# A minibinder on the strands and loops of a Tae4 amidase

The starting design is a 68-residue helical minibinder set against a Tae4 family amidase, a type VI secretion effector from the Vibrio harveyi group. Every structure and binding outcome described here is computed by a model, and none is measured.

Target sequence: MTIQLSTLIANYPTQSKEQLFSELKGEWPSLINEDNYNNTCAIRLSIALLKSGIKIPAQYREAISGENDNLIIKVKTMSDFLTDTLGAPFWGMSKQPGQTLDLATTVPGPGILAYHVKWKNATGHFDLWDGQRFIGTGNSEHVKEGYELTLWQLN

Starting binder: SLEDMKAFPSALSELVKTSSKEEVTEELVEEFYEFFKNAGGWMSRKNFEKYIDRLFNDPKFKKSFLEA

A central binder loop lies along a target strand, where the binder's Gly40 and Trp42 form backbone hydrogen bonds with the target's Ser94 and Gly92. Nearby, the binder's Phe36, Met43 and Asn47 cover the target's Phe90 and Trp91. Tyr51 and Phe61 of the binder meet the target loop at Pro108, while the binder's two ends reach the target's Gln99 and Thr105.

## The third and fourth helices

The first trial puts arginine in place of the binder's Tyr51, and the predicted effect is strongly unfavorable for binding. Tyr51, in helix 3, rests against the target's Pro108, whereas the arginine variant finds no reliable placement on the target. Aromatic rings stack well on proline, and a flexible, charged chain is probably a poor substitute.

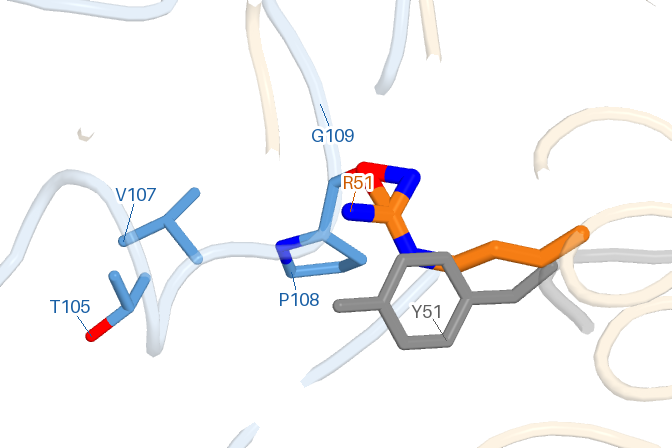
Arginine (orange) in place of the binder's Tyr51 (gray), with the target's Thr105, Val107, Pro108 and Gly109 in blue. Only one of the repeated predictions is pictured each time, with dashes for its possible hydrogen bonds; a bond that most other predictions lack is treated as absent in the text.

The thing to know about proline in place of the binder's Phe61 is that it weakens the predicted interaction. Phe61, in helix 4, covers the target's Pro108 and Gly109, and with proline the binder's position becomes uncertain. Proline removes the aromatic surface and lacks the backbone NH that a helix uses, so either loss may matter.

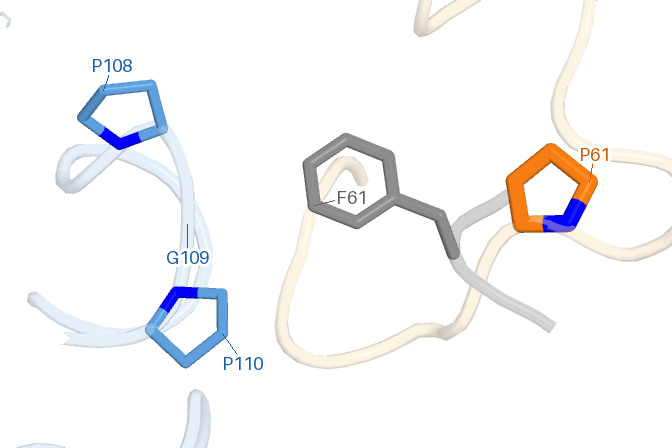
Proline in place of the binder's Phe61, beside the target's Pro108, Gly109 and Pro110.

The variant with tyrosine in place of the binder's Asn47 is expected to bind much more weakly than the best design so far. Asn47, in helix 3, sits against the target's Phe90, and the variant has no dependable docked structure. Although pairing two aromatic rings can look attractive, there may be room here only for a compact side chain.

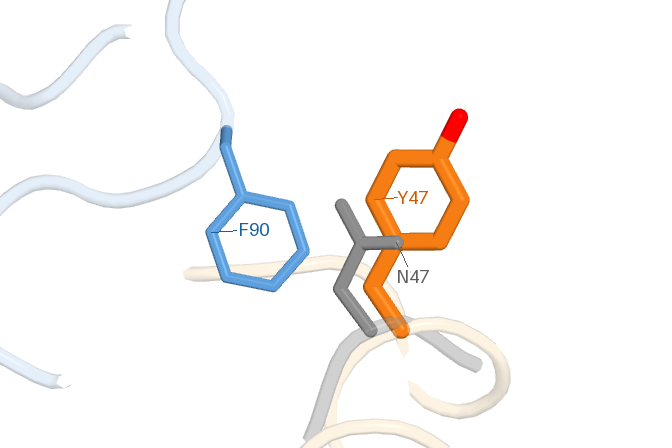
Tyrosine in place of the binder's Asn47, beside the target's Phe90.

With histidine in place of the binder's Phe65, the computed result is a large gain over the best design so far. Phe65, in helix 4, only grazes the target's Thr105. Histidine packs against that residue and hydrogen-bonds to the backbone of the target's Ala104 and Val107. A ring with polar nitrogens appears to suit this exposed backbone, enough to outweigh losing the binder's Ser64 bond to Gln132 and its Ala68 contact with Ala104. His65 is carried forward.

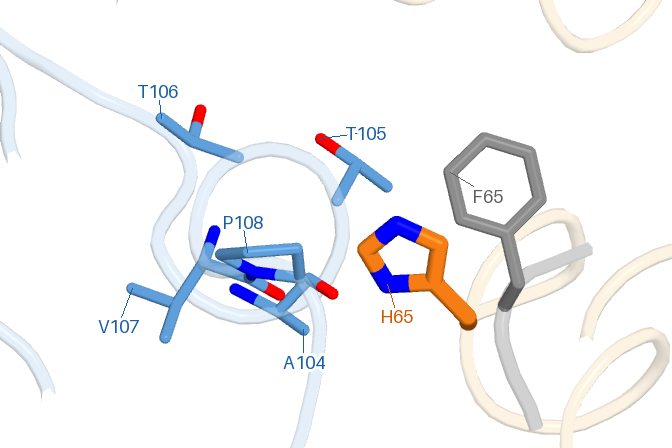
Histidine in place of the binder's Phe65, beside the target's stretch from Ala104 to Pro108.

## The central loop and its surroundings

Swapping in isoleucine in place of the binder's Trp42 and tryptophan in place of its Met43 leaves a far weaker predicted binder. Besides its backbone bond, Trp42 lies against the target's Gly92, Met93 and Thr150, while Met43 fits against Phe90, Trp91 and Pro108. The variant has no trustworthy pose. Losing a broad ring and crowding the neighboring site are both plausible causes, which this trial cannot separate.

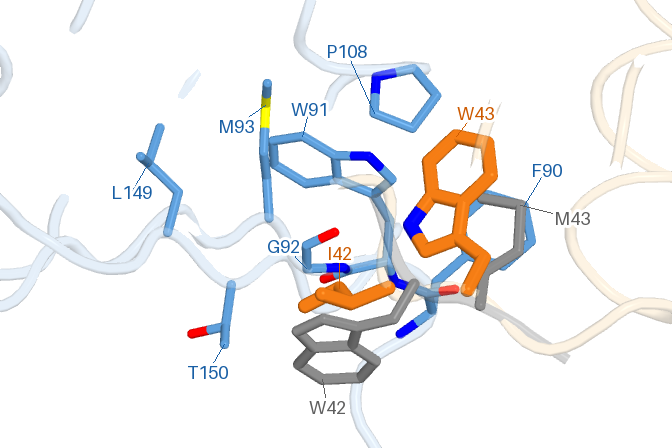
Isoleucine in place of the binder's Trp42 and tryptophan in place of Met43, overlaid on the earlier pose near the target's Phe90 to Met93, Pro108 and Thr150.

Assessed with asparagine in place of Leu2 and lysine in place of Tyr51, the binder is predicted to underperform the best design so far by a wide margin. Leu2, in helix 1, touches the target's Gln99, and Tyr51 covers Pro108, but the variant cannot be placed with confidence. The result echoes that of arginine at position 51, although the asparagine may share responsibility.

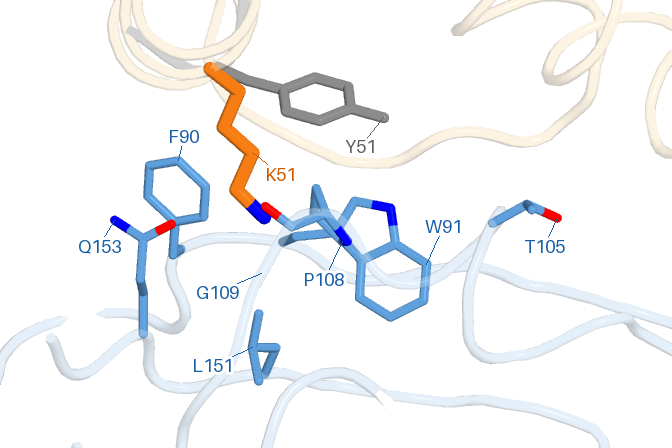
Lysine in place of the binder's Tyr51, overlaid on the earlier pose near the target's Phe90, Trp91, Pro108 and Gly109.

Tyrosine in place of the binder's Gly40 has an unfavorable predicted effect. The backbone pairing with the target's Ser94 gives way to a backbone bond to Trp91 and packing against Thr106. The binder's Arg54 gains contact with Pro110, but its Leu2 leaves Gln99 and its Met5 leaves both Gln99 and Leu101. Glycine permits close approaches and unusual backbone angles, so a side chain here probably pushes the binder out of register.

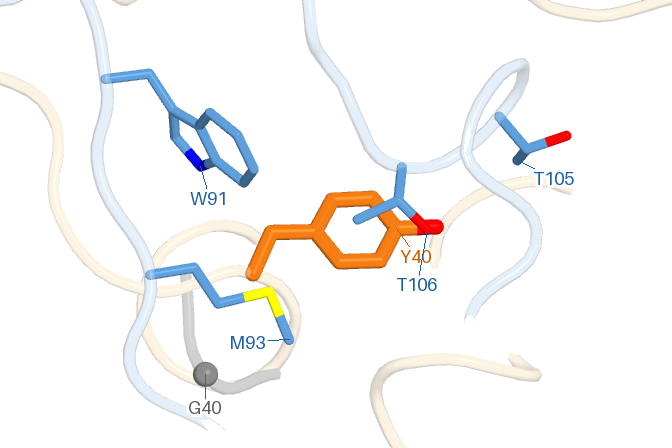
Tyrosine in place of the binder's Gly40, with the old binder overlaid on the new pose near the target's Trp91, Met93, Thr105 and Thr106.

## The rim and the outer loops

Glutamine in place of the binder's Arg54 strengthens the modelled interaction. Arg54, in helix 3, merely brushes the target's Gly109, Pro110, Gln153 and Asn155. The shorter, neutral glutamine hydrogen-bonds to Gln153, plausibly because two amides make well-matched partners. The binder's Lys50 also settles on Phe90 and its His65 on Thr106 and Val107, while its Met43 loses Pro108. Gln54 is kept.

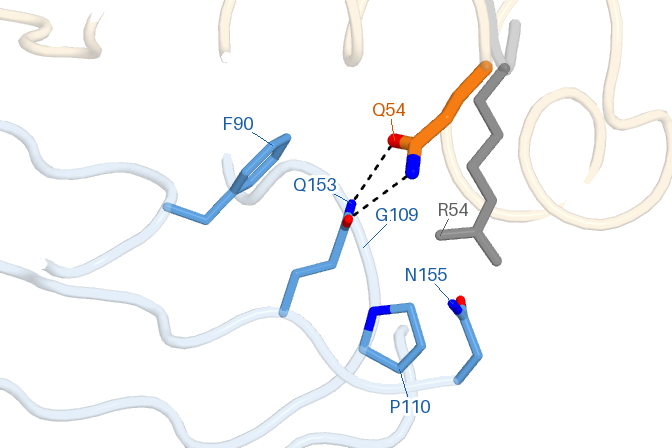
Glutamine in place of the binder's Arg54, near the target's Phe90, Gly109, Pro110, Gln153 and Asn155.

The variant with proline in place of the binder's Lys21 is expected to bind on par with the best design so far. Neither residue makes lasting contact with the target from this loop, which presumably explains the tolerance. The edit is not adopted.

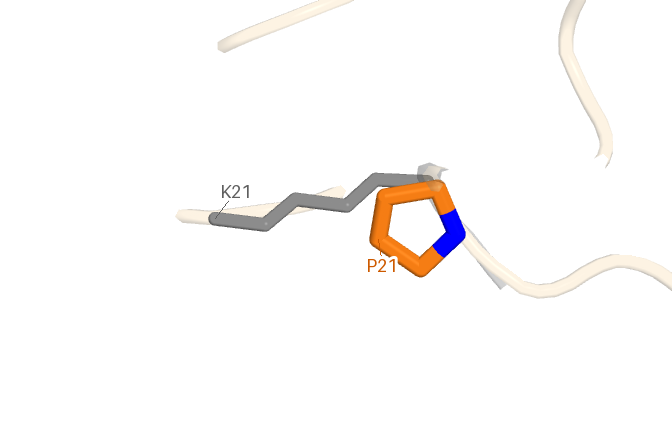
Proline in place of the binder's Lys21, with no target residue close enough to be drawn.

For serine in place of the binder's Leu2 together with histidine in place of its Ala68, the computed result is a gain. Serine turns a packing contact with the target's Gln99 into a hydrogen bond. At the other end of the chain, alanine now only skims the target's Ala104, Thr105 and Gln132, whereas the larger histidine rests on Ala104 and Thr105. Either edit or both could account for the gain, and both are carried forward.

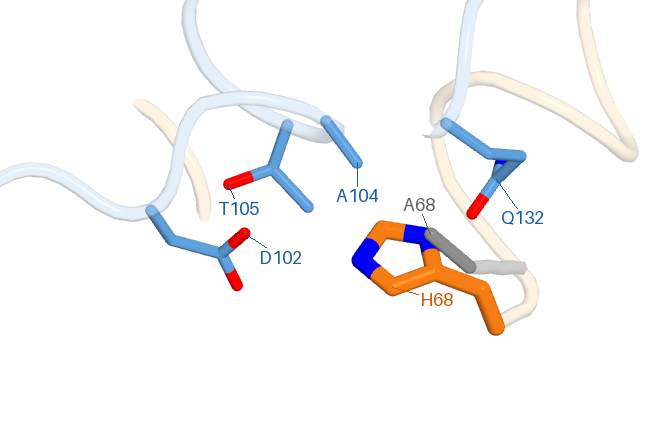
Histidine in place of the binder's Ala68, near the target's Asp102, Ala104, Thr105 and Gln132.

## The paired strand and the flanking helices

Swapping in glutamate in place of the binder's Trp42 and glutamate in place of its Ser64 gives a much weaker predicted binder. At this stage Trp42 pairs with the target's Gly92, packs against Gly92 and Glu148, and hydrogen-bonds to Ser94. Ser64, in helix 4, is again hydrogen-bonded to the target's Gln132. The variant has no well-defined pose, perhaps because one acid lands near Glu148 while the other is too long for the serine's site.

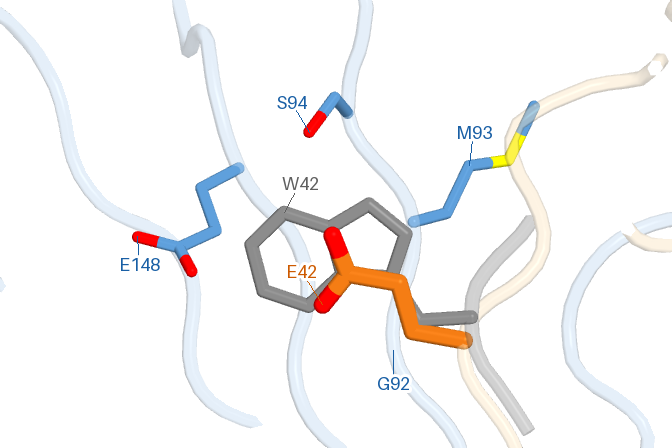
Glutamate in place of the binder's Trp42, near the target's Gly92, Met93, Ser94 and Glu148.

Assessed with glutamine in place of Gly40, the binder underperforms the best design so far in the prediction. As with tyrosine, the backbone bond moves from the target's Ser94 to Trp91. The binder's Phe61 picks up Pro110, but its Met5 loses Leu101, its Ser64 a bond to Gln132, and its His65 the contact with Thr106. Two unlike side chains cause a similar shift, suggesting that this position needs glycine itself.

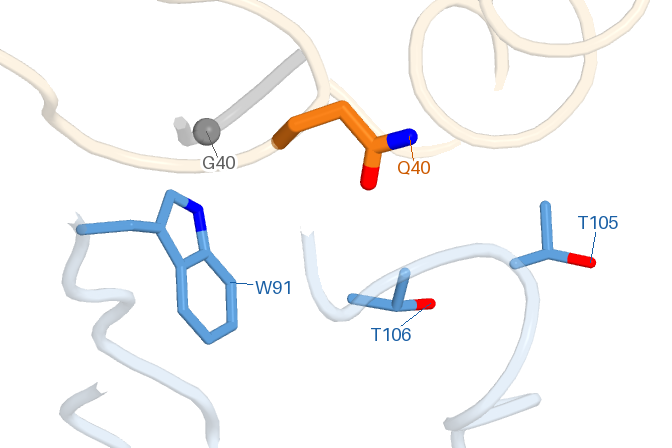
Glutamine in place of the binder's Gly40, with the old binder overlaid on the new pose near the target's Trp91, Thr105 and Thr106.

Glutamate in place of the binder's Trp42, this time alone, is predicted to be unfavorable for binding. It retains the hydrogen bonds to the target's Gly92 and Ser94 and still packs on Gly92, but trades Glu148 for Met93. The missing indole surface is a likely cost, possibly compounded by charge repulsion. The loss is milder than with both glutamates, implying that Glu64 does additional harm in that pair.

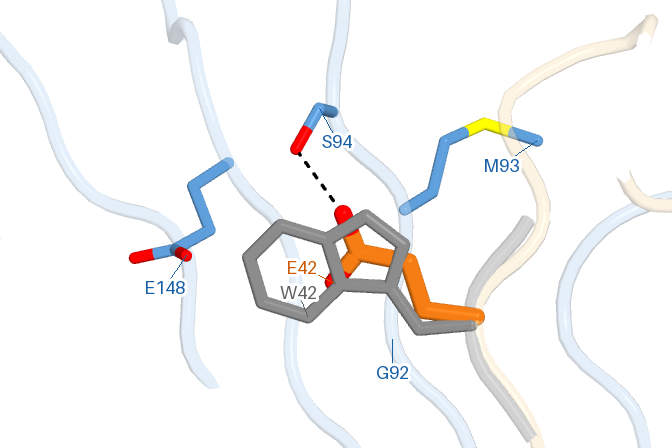
The single edit of glutamate in place of the binder's Trp42, near the target's Gly92, Met93, Ser94 and Glu148.

Leucine in place of the binder's Phe36, combined with asparagine in place of its Ala39, greatly weakens the modelled interaction. Both sit in helix 2. Phe36 packs against the target's Trp91, which leucine hardly reaches, while alanine and asparagine alike only graze Met93. The binder's Trp42 leaves Glu148 for Pro89 and Trp91, and its Pro9 meets Thr105, while its Phe61 loses Pro108 and its Ser64 a bond to Gln132. Lost aromatic support could explain this rearrangement, but neither edit is tested alone.

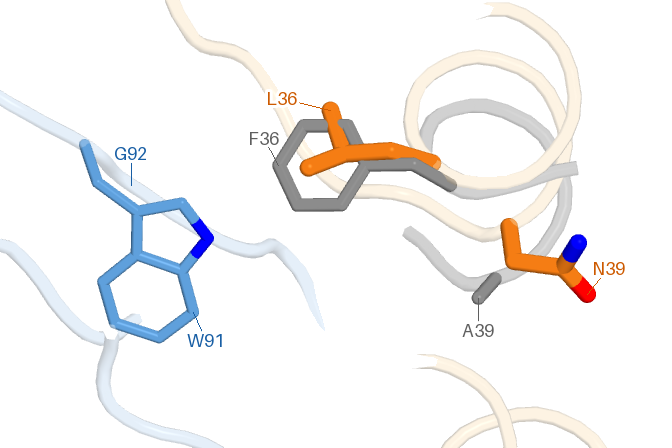
Leucine in place of the binder's Phe36 and asparagine in place of Ala39, near the target's Trp91 and Gly92.

The variant with leucine in place of the binder's Trp42 and alanine in place of its His68 is expected to bind far more weakly than the best design so far. The edits remove the ring lying on the target's Gly92 and Glu148 and the ring resting on Ala104 and Thr105, and no convincing pose emerges. Their shares are unknown, though an earlier design docks with Ala68, which casts more suspicion on the leucine.

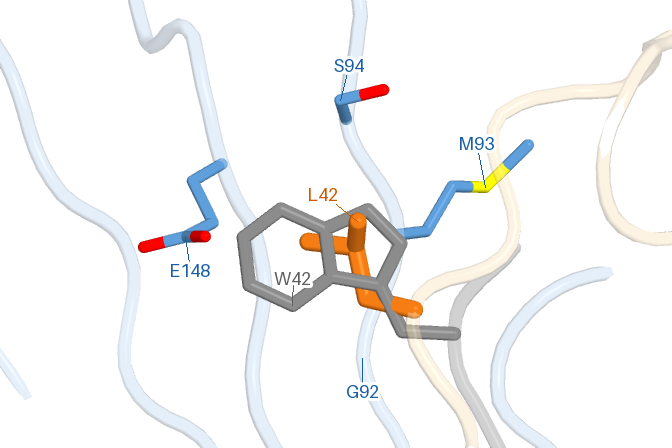
Leucine in place of the binder's Trp42, near the target's Gly92, Met93, Ser94 and Glu148.

With methionine in place of the binder's Phe61, the computed result is a large loss. Methionine still touches the target's Pro108, so that contact alone does not explain the outcome. Further along helix 4, Ser64 loses its backbone bond to the target's Gln132, and His65 loses its bond to Ala104 and its packing on Thr105. The rigid phenyl ring may hold this helix in position for its polar contacts.

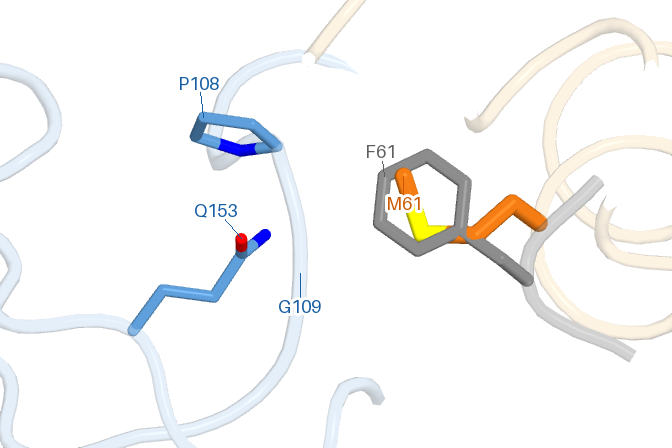
Methionine in place of the binder's Phe61, near the target's Pro108, Gly109 and Gln153.

## What the target wants from a binder

The best design overall carries Ser2, Gln54, His65 and His68. It is predicted to bind far better than the starting design, with a confidently modelled interface.

Final binder: SSEDMKAFPSALSELVKTSSKEEVTEELVEEFYEFFKNAGGWMSRKNFEKYIDQLFNDPKFKKSHLEH

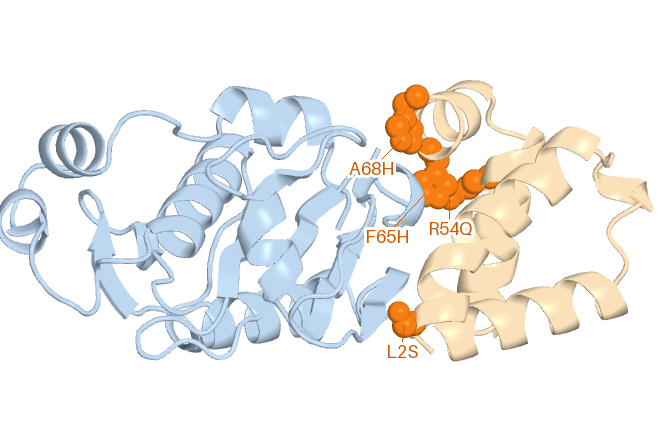
The final complex, with the target in pale blue, the binder in pale orange and the side chains that differ from the start as orange spheres.

The predictions favor a binder loop paired with the target's Gly92 and Ser94, with glycine at binder position 40 and tryptophan at 42. They favor aromatic rings at 51 and 61 against the target's Pro108, and a compact residue such as asparagine at 47, which in the final model packs on Phe90 and bonds to its backbone. Phe36 and Met43 cover the target's Trp91 and seem worth preserving, although they are changed only in paired edits.

Around this center, the predictions favor polar groups that reach a definite partner. The clearest are histidine at 65, against the target's backbone from Ala104 to Val107, and glutamine at 54, facing Gln153. Serine at 2 and histidine at 68 are supported as a pair, and serine at 64 suits the target's Gln132.

The changes to avoid, by the same predictions, are a side chain at 40, a smaller replacement at 42, a bulky ring at 47, a long positive chain at 51, proline or methionine at 61, and probably glutamate at 64.